# Engineering a nanobody against a DUF86 domain-containing protein

The target was a DUF86 domain-containing protein from the TACK group.

Target sequence: MGLRDIDKEYVGKLIADINSTITEILSYTSSKPFEELSSVERYAVRYLLVTLAEALMALAIHLAKRVYNRAPETPIHALTILRDAGLLTIDECDELIKLLRLRNLLVHRYWVIDDEKIYNSIKRGFKAVYSFIEGLERLLGNV

Starting nanobody, numbered sequentially rather than by an antibody scheme: DVQLQASGGGSVQAGGSLRLSCVASQNLSSFLYFGWYRQVPGSQRERVALIDPEGTDYAGSVEGRFTISRDNAKNSIYLQMNNLKPEDSAVYYCRAVARNSYWGQGTQVTVSS

Modelled complex:
Amino acid sequence: MGLRDIDKEYVGKLIADINSTITEILSYTSSKPFEELSSVERYAVRYLLVTLAEALMALAIHLAKRVYNRAPETPIHALTILRDAGLLTIDECDELIKLLRLRNLLVHRYWVIDDEKIYNSIKRGFKAVYSFIEGLERLLGNV
Amino acid sequence: DVQLQASGGGSVQAGGSLRLSCVASQNLSSFLYFGWYRQVPGSQRERVALIDPEGTDYAGSVEGRFTISRDNAKNSIYLQMNNLKPEDSAVYYCRAVARNSYWGQGTQVTVSS
């Protein structure tokens, strides 16, 4: 079966984009407190979070299909496939699901967005994302 | 071209301390995060410690004994290793991540009983 063929170039580009996107988010949130962020900067952070989540969704779907031979119905379902396969811990999966739910909120229910709550969540960091990418890199390096 | 130079390894008795250093060829602000990793022959490299703008994270086996830190003026990342155990013996690598990932050459730590 040829479905185990990971597109290493595609995955590599997504990883690089994830790293760059987090760098840019942190450039806004680590340099000043929330009350000093302009409305333009708050919108930039929203967009960057959507971009980050979409790259993570693409990776999760790709892995579920190409490595674990499963057709996920949703990006969140793809993450649960990765958890059940042992690529993500329960805690890491929960953190990534929270990010995907935030993306859905940012896209579909923008009128309920609390930018301060988003900022505070960002201050807790992106450790689950780093761990996911590291796990994926180990998987690719075993070729 | 990013270069990472790791140093500070050596031999020490159990219970002793070592401080590893990693000097980067660029300002540390150019990177998203830094880490220390270790590898025993025949095993995969494991993350020991991580530092980013929001804080630090440690493997459970070293928490409370190891401390990662940075000095922007010296372009350096450190790993202070206290209360060393024989199971801490490994080659230790520093890592810097931006769009790409960069690795130091490694420094051997050997802990005797």

All structures and effects on binding described here were inferred by computation, not observed in experiments.

## The CDR1 and CDR2 loops

The first mutant carried Gly55Ser in CDR2, where glycine only grazed the target's Lys127. The mutation was predicted to be harmless, but brought no gain. Serine made the same marginal contact, suggesting that its hydroxyl added little. The starting nanobody remained the template, the design on which further mutants were built.

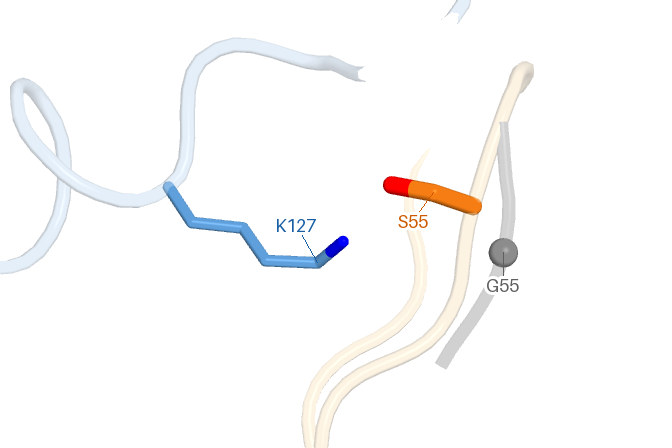
Gly55Ser beside target Lys127, with the old residue in gray, the new one in orange and the target in blue. These views use one predicted model apiece and draw its polar contacts as dashes; the description keeps to bonds found in a majority of the models.

Ser30Asp changed a CDR1 residue that had no persistent contact with the target. Predicted binding was stronger, and this mutant became the template. Aspartate found no lasting partner either, so direct contacts did not explain the gain.

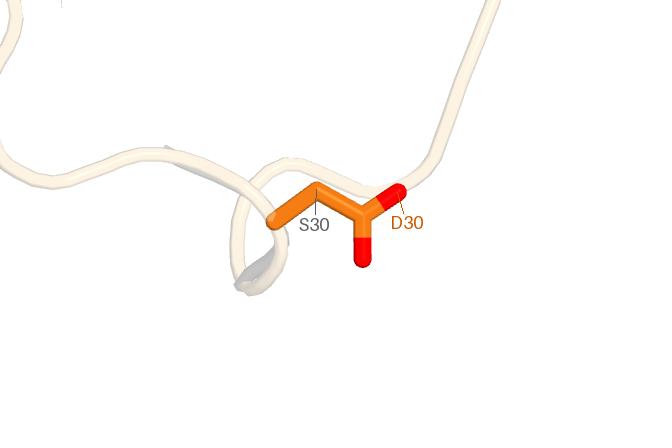
Ser30Asp in the nanobody, with no target residue near enough to be drawn.

Glu54Ala shortened a CDR2 side chain that lay against target Leu26, Ser30 and Lys123 and formed a salt bridge with the lysine. The mutant was predicted to bind better and became the template. Alanine only brushed those residues, along with target Ile122 and Gly125. The salt bridge may not have repaid the cost of stripping water from a carboxylate beside a leucine.

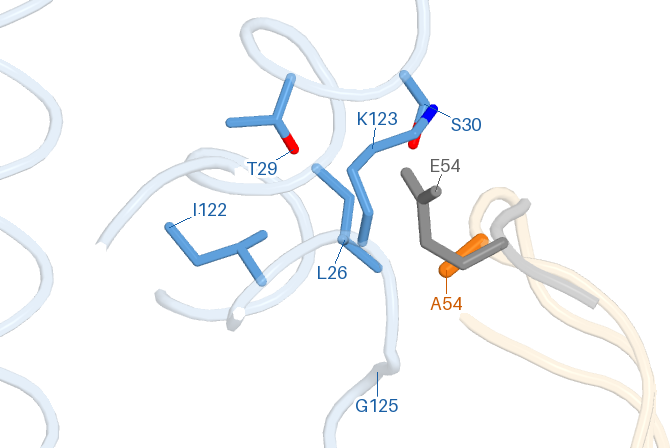
Glu54Ala among target Leu26, Thr29, Ser30, Ile122, Lys123 and Gly125.

Tyr33Lys replaced a CDR1 tyrosine that rested against target Tyr130 and hydrogen-bonded to target Glu134. It was predicted to be very harmful and was discarded. No reliable bound arrangement emerged, leaving the lysine's contacts unknown. A flexible, charged chain was probably a poor substitute for the aromatic ring, even with a glutamate nearby.

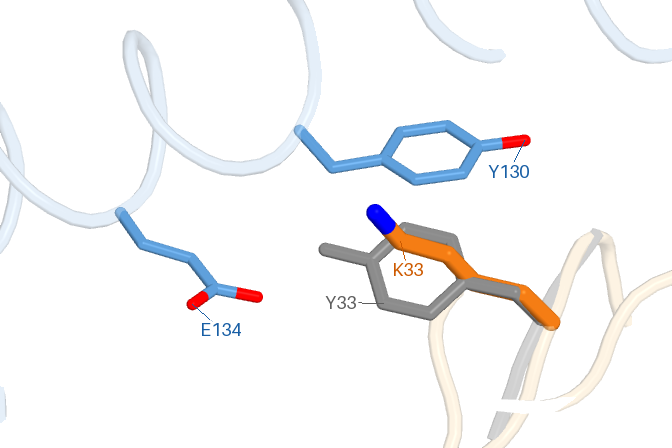
Tyr33Lys laid onto the template's pose, beside target Tyr130 and Glu134.

Pro53Glu altered the CDR2 proline that sat against target Leu26. Predicted binding was weaker, so proline stayed. Glutamate hydrogen-bonded to target Ser30, and the nanobody's Gln44 gained a hydrogen bond to the backbone of target Arg138. Meanwhile, its Asp52 traded a hydrogen bond to target Tyr130 for a salt bridge with target Lys127, and its Leu32 lost contact with target Thr23. Proline may have both covered a nonpolar patch and held the loop in shape.

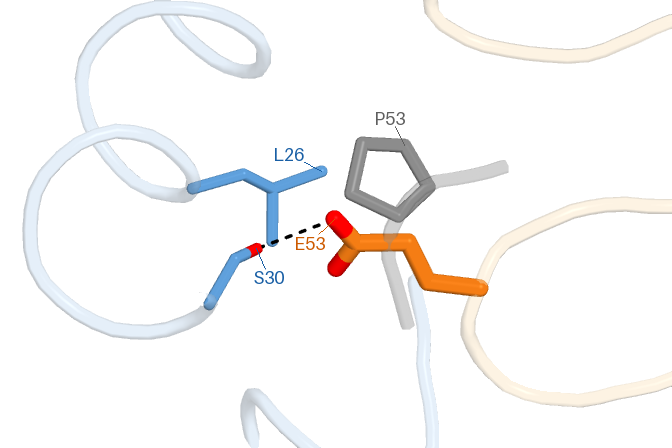
Pro53Glu beside target Leu26 and Ser30.

## Around the target's Tyr130 and Ala16

Leu50Thr + Thr56Ser changed a CDR2 leucine that leaned on target Tyr130 and a threonine that skimmed target Lys127. The mutant was predicted to bind much worse and was set aside. Ser56 kept its light contact, but Thr50 left the tyrosine and scarcely reached target Glu134. Although the nanobody's Tyr33 gained contact with that glutamate, its framework Arg47 lost both its salt bridge there and its hydrogen bond to target Ser131. Losing leucine's nonpolar bulk was a plausible cause, but neither mutation was tested alone.

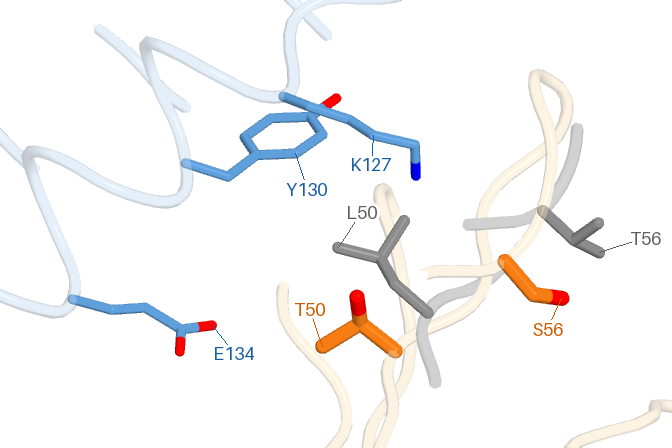
Leu50Thr + Thr56Ser with target Lys127, Tyr130 and Glu134.

Arg99Phe replaced a CDR3 arginine that touched target Ala16, formed a salt bridge with target Asp17 and hydrogen-bonded to target Ser20. Predicted binding was far weaker, and the template was unchanged. Phenylalanine kept only the Ala16 contact. With neither a charge nor a hydrogen-bond donor, its ring apparently could not satisfy this polar site.

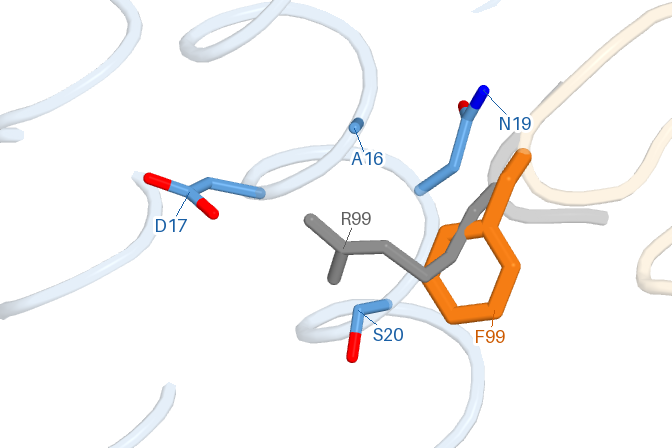
Arg99Phe facing target Ala16, Asp17, Asn19 and Ser20.

Leu50His exchanged the leucine beside target Tyr130 for a polar ring. The mutation was predicted to be harmful and was not kept. Histidine still met Tyr130, and the nanobody's Arg99 gained a hydrogen bond to the backbone of target Ala16. However, its Tyr33 and Asp52 lost their respective hydrogen bonds to target Glu134 and Tyr130, and its Leu32 parted from target Thr23. Histidine's different shape and polarity probably unsettled the surrounding fit.

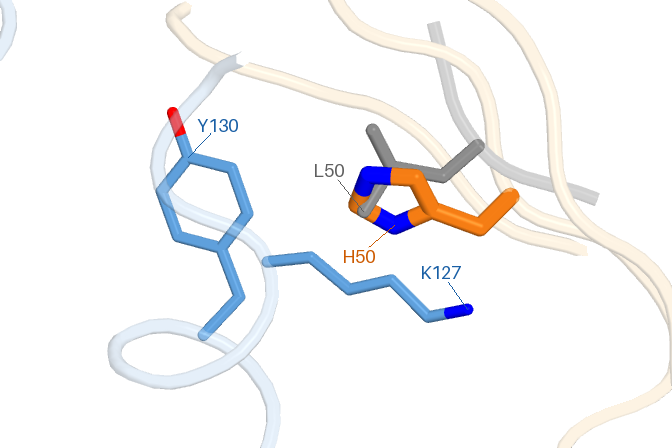
Leu50His beside target Lys127 and Tyr130.

Tyr33Val + Ala54Tyr replaced the tyrosine that engaged target Tyr130 and Glu134, together with the alanine lying loosely near target Leu26 and Lys123. This mutant was predicted to bind far worse and was dropped. Val33 still touched Tyr130 but could not hydrogen-bond to Glu134, which also lost its salt bridge with the nanobody's Arg95. Tyr54 settled against Leu26 and Lys123 and hydrogen-bonded to target Thr29. The losses at Glu134 may have outweighed those gains, although the mutations' effects could not be separated.

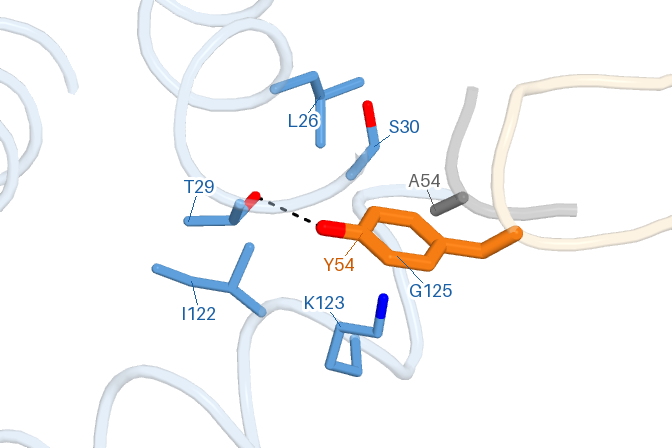
Ala54Tyr near target Leu26, Thr29, Ser30 and Lys123.

Arg99Tyr put a hydroxyl-bearing ring in place of the arginine spanning target Ala16, Asp17 and Ser20. It was predicted to be very harmful, so arginine stayed. Like phenylalanine, tyrosine retained only the Ala16 contact. Both results suggested that this site favored arginine's positive charge and flexible reach, which a hydroxyl could not replace.

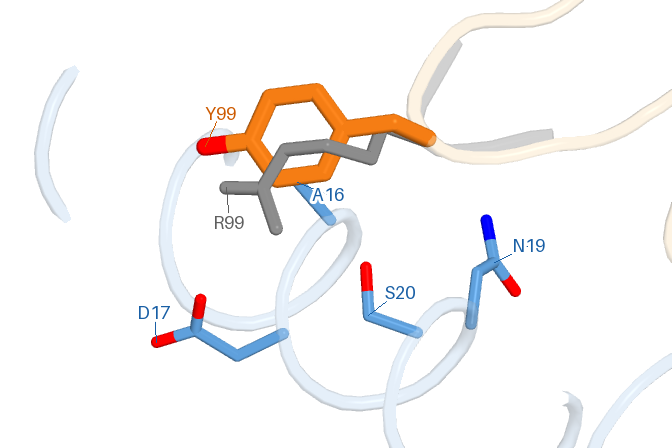
Arg99Tyr facing target Ala16, Asp17, Asn19 and Ser20.

## The target's acidic patch and its surroundings

Arg95Trp replaced the CDR3 arginine that formed salt bridges with target Glu134 and Glu137. Predicted binding was much weaker, and the mutant was discarded. The complex could not be modelled with confidence. A bulky, neutral indole would forfeit the charge pairing, which was the likely reason.

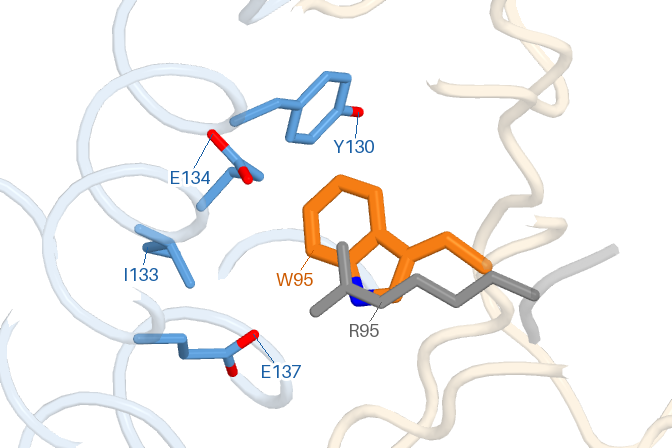
Arg95Trp with target Tyr130, Ile133, Glu134 and Glu137.

Leu50Tyr + Asp52Tyr enlarged two CDR2 residues that contacted target Tyr130, the aspartate also through a hydrogen bond. The pair was predicted to be very harmful and was not retained. Tyr50 lay against target Glu134, and Tyr52 against target Lys127 and Tyr130. The nanobody's Tyr33 and Tyr37 lost their hydrogen bonds to Glu134, its Tyr37 now touched target Val143, and its Leu32 left target Thr23. The added rings probably crowded the interface, though neither could be blamed individually.

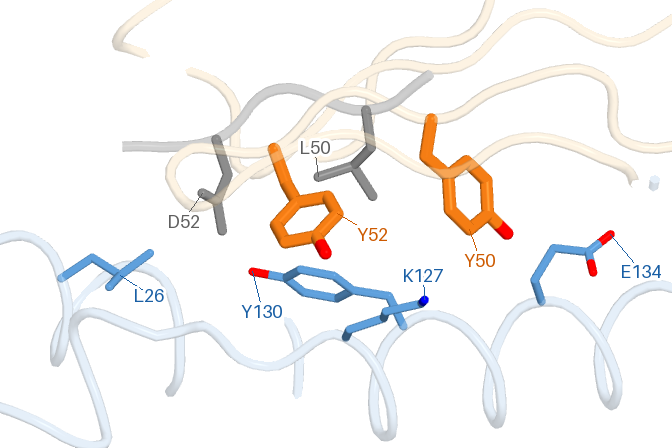
Leu50Tyr + Asp52Tyr with target Leu26, Lys127, Tyr130 and Glu134.

Ala54Leu + Arg95Lys changed the alanine that brushed target Leu26, Ser30 and Lys123 and the arginine paired with target Glu134 and Glu137. The mutant was predicted to bind better and became the template. Leucine made fuller contact with Leu26, Ser30 and Lys123, while lysine preserved the salt bridges. The nanobody also gained hydrogen bonds from its Arg99 backbone to target Asn19 and from its Ser101 to target Glu137. Better nonpolar packing with the charge pairing intact could explain the gain, but neither mutation was isolated on the preceding template.

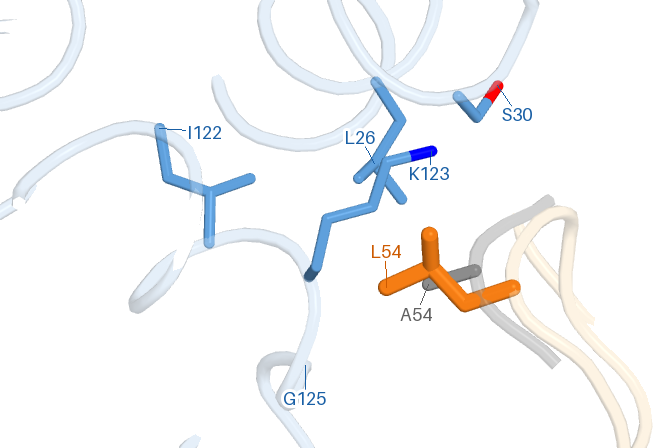
Ala54Leu among target Leu26, Ser30, Ile122, Lys123 and Gly125.

## The surface between the target's Ile22 and Tyr130

Leu32Ala trimmed a CDR1 side chain nestled among target Asn19, Ile22, Thr23 and Tyr130. Predicted binding was far weaker, so leucine stayed. Alanine made only a backbone hydrogen bond to Thr23. The nanobody's Val97 gained contact with Asn19, but its Arg99 lost the backbone hydrogen bond to that residue, and its Leu54 left target Ser30. Leu32 appeared to be a hydrophobic anchor that helped seat the other loops.

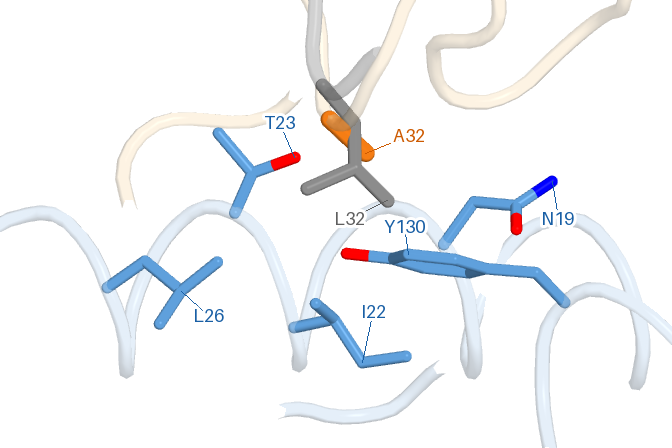
Leu32Ala among target Asn19, Ile22, Thr23, Leu26 and Tyr130.

Leu32Val + Leu54Thr placed shorter, beta-branched residues at that same site and at the position touching target Leu26, Ser30 and Lys123. The combination was predicted to be harmful and was set aside. Val32 kept target Asn19, Ile22 and Tyr130 but missed Thr23, while Thr54 touched only target Lys123 and Gly125. The nanobody's Arg99 again lost its backbone hydrogen bond to Asn19. Reduced nonpolar reach at either position could have been responsible.

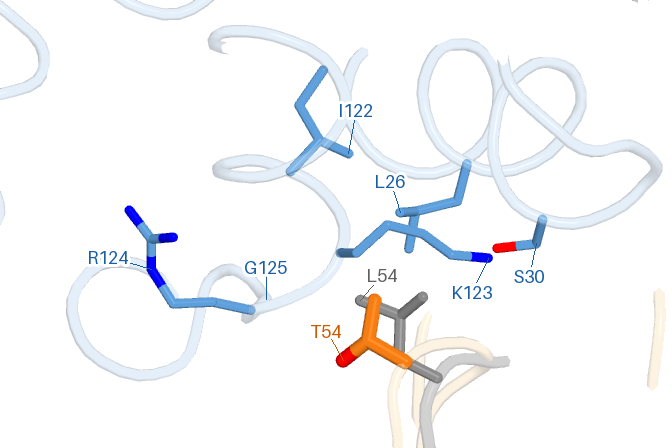
Leu54Thr near target Leu26, Ser30, Lys123 and Gly125.

Leu32Gly + Lys95Arg removed the side chain between target Ile22 and Tyr130 and replaced the lysine paired with target Glu134 and Glu137. The mutant was predicted to bind worse and was not kept. Arg95 maintained the salt bridges, but Gly32 merely grazed target Thr23. The nanobody's Val97 gained contact with target Asn19, while its Ala98 lost a backbone hydrogen bond there, its Arg47 lost a hydrogen bond to target Ser131, and its Leu54 left target Ser30. The missing leucine was the likelier cause, although the contacts did not explain why the penalty was milder than for Leu32Ala.

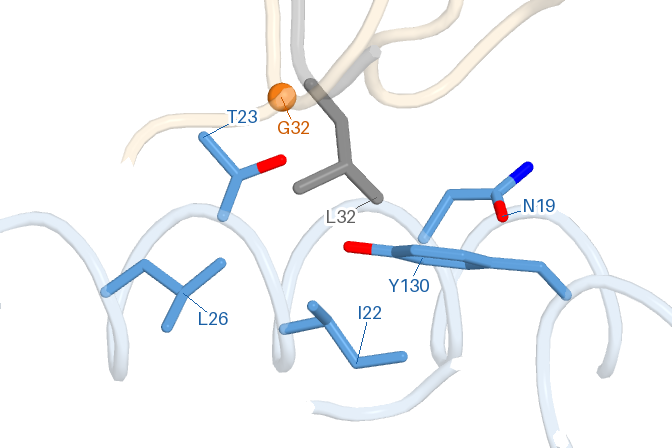
Leu32Gly among target Asn19, Ile22, Thr23, Leu26 and Tyr130.

## The whole interface

The best design carried Ser30Asp + Glu54Leu + Arg95Lys. It was predicted to bind far better than the starting nanobody, and its interface was modelled with confidence.

Final sequence: DVQLQASGGGSVQAGGSLRLSCVASQNLSDFLYFGWYRQVPGSQRERVALIDPLGTDYAGSVEGRFTISRDNAKNSIYLQMNNLKPEDSAVYYCKAVARNSYWGQGTQVTVSS

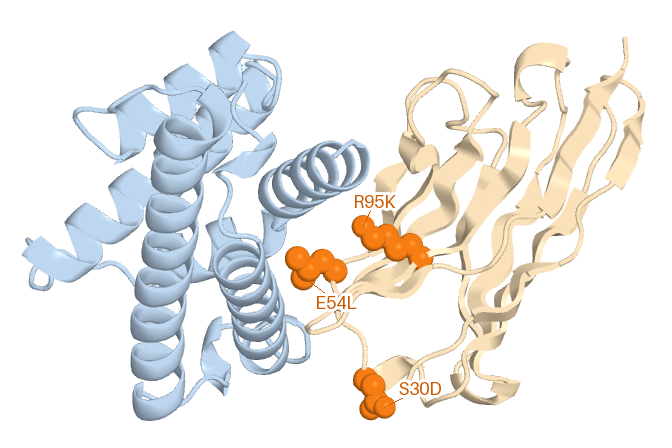
The final complex, with the target in pale blue, the nanobody in pale orange and the side chains changed from the start as orange spheres.

The predictions favored a nanobody that surrounded target Tyr130 with leucines at 32 and 50, an aromatic, hydrogen-bonding Tyr33 and a small, polar Asp52. Beside target Leu26, they favored proline at 53 and an aliphatic residue at 54, with alanine preferred to glutamate and leucine present in the best design. Aspartate at nanobody position 30 was favored without any lasting contact.

The target's acidic residues were best matched by positive side chains: lysine or arginine at 95 for Glu134 and Glu137, supported by framework Arg47, and arginine at 99 for Asp17. The predictions argued against shrinking the nanobody's Leu32, replacing its Tyr33, putting polar residues at 50 or glutamate at 53, and trading the charges at 95 or 99 for aromatic rings.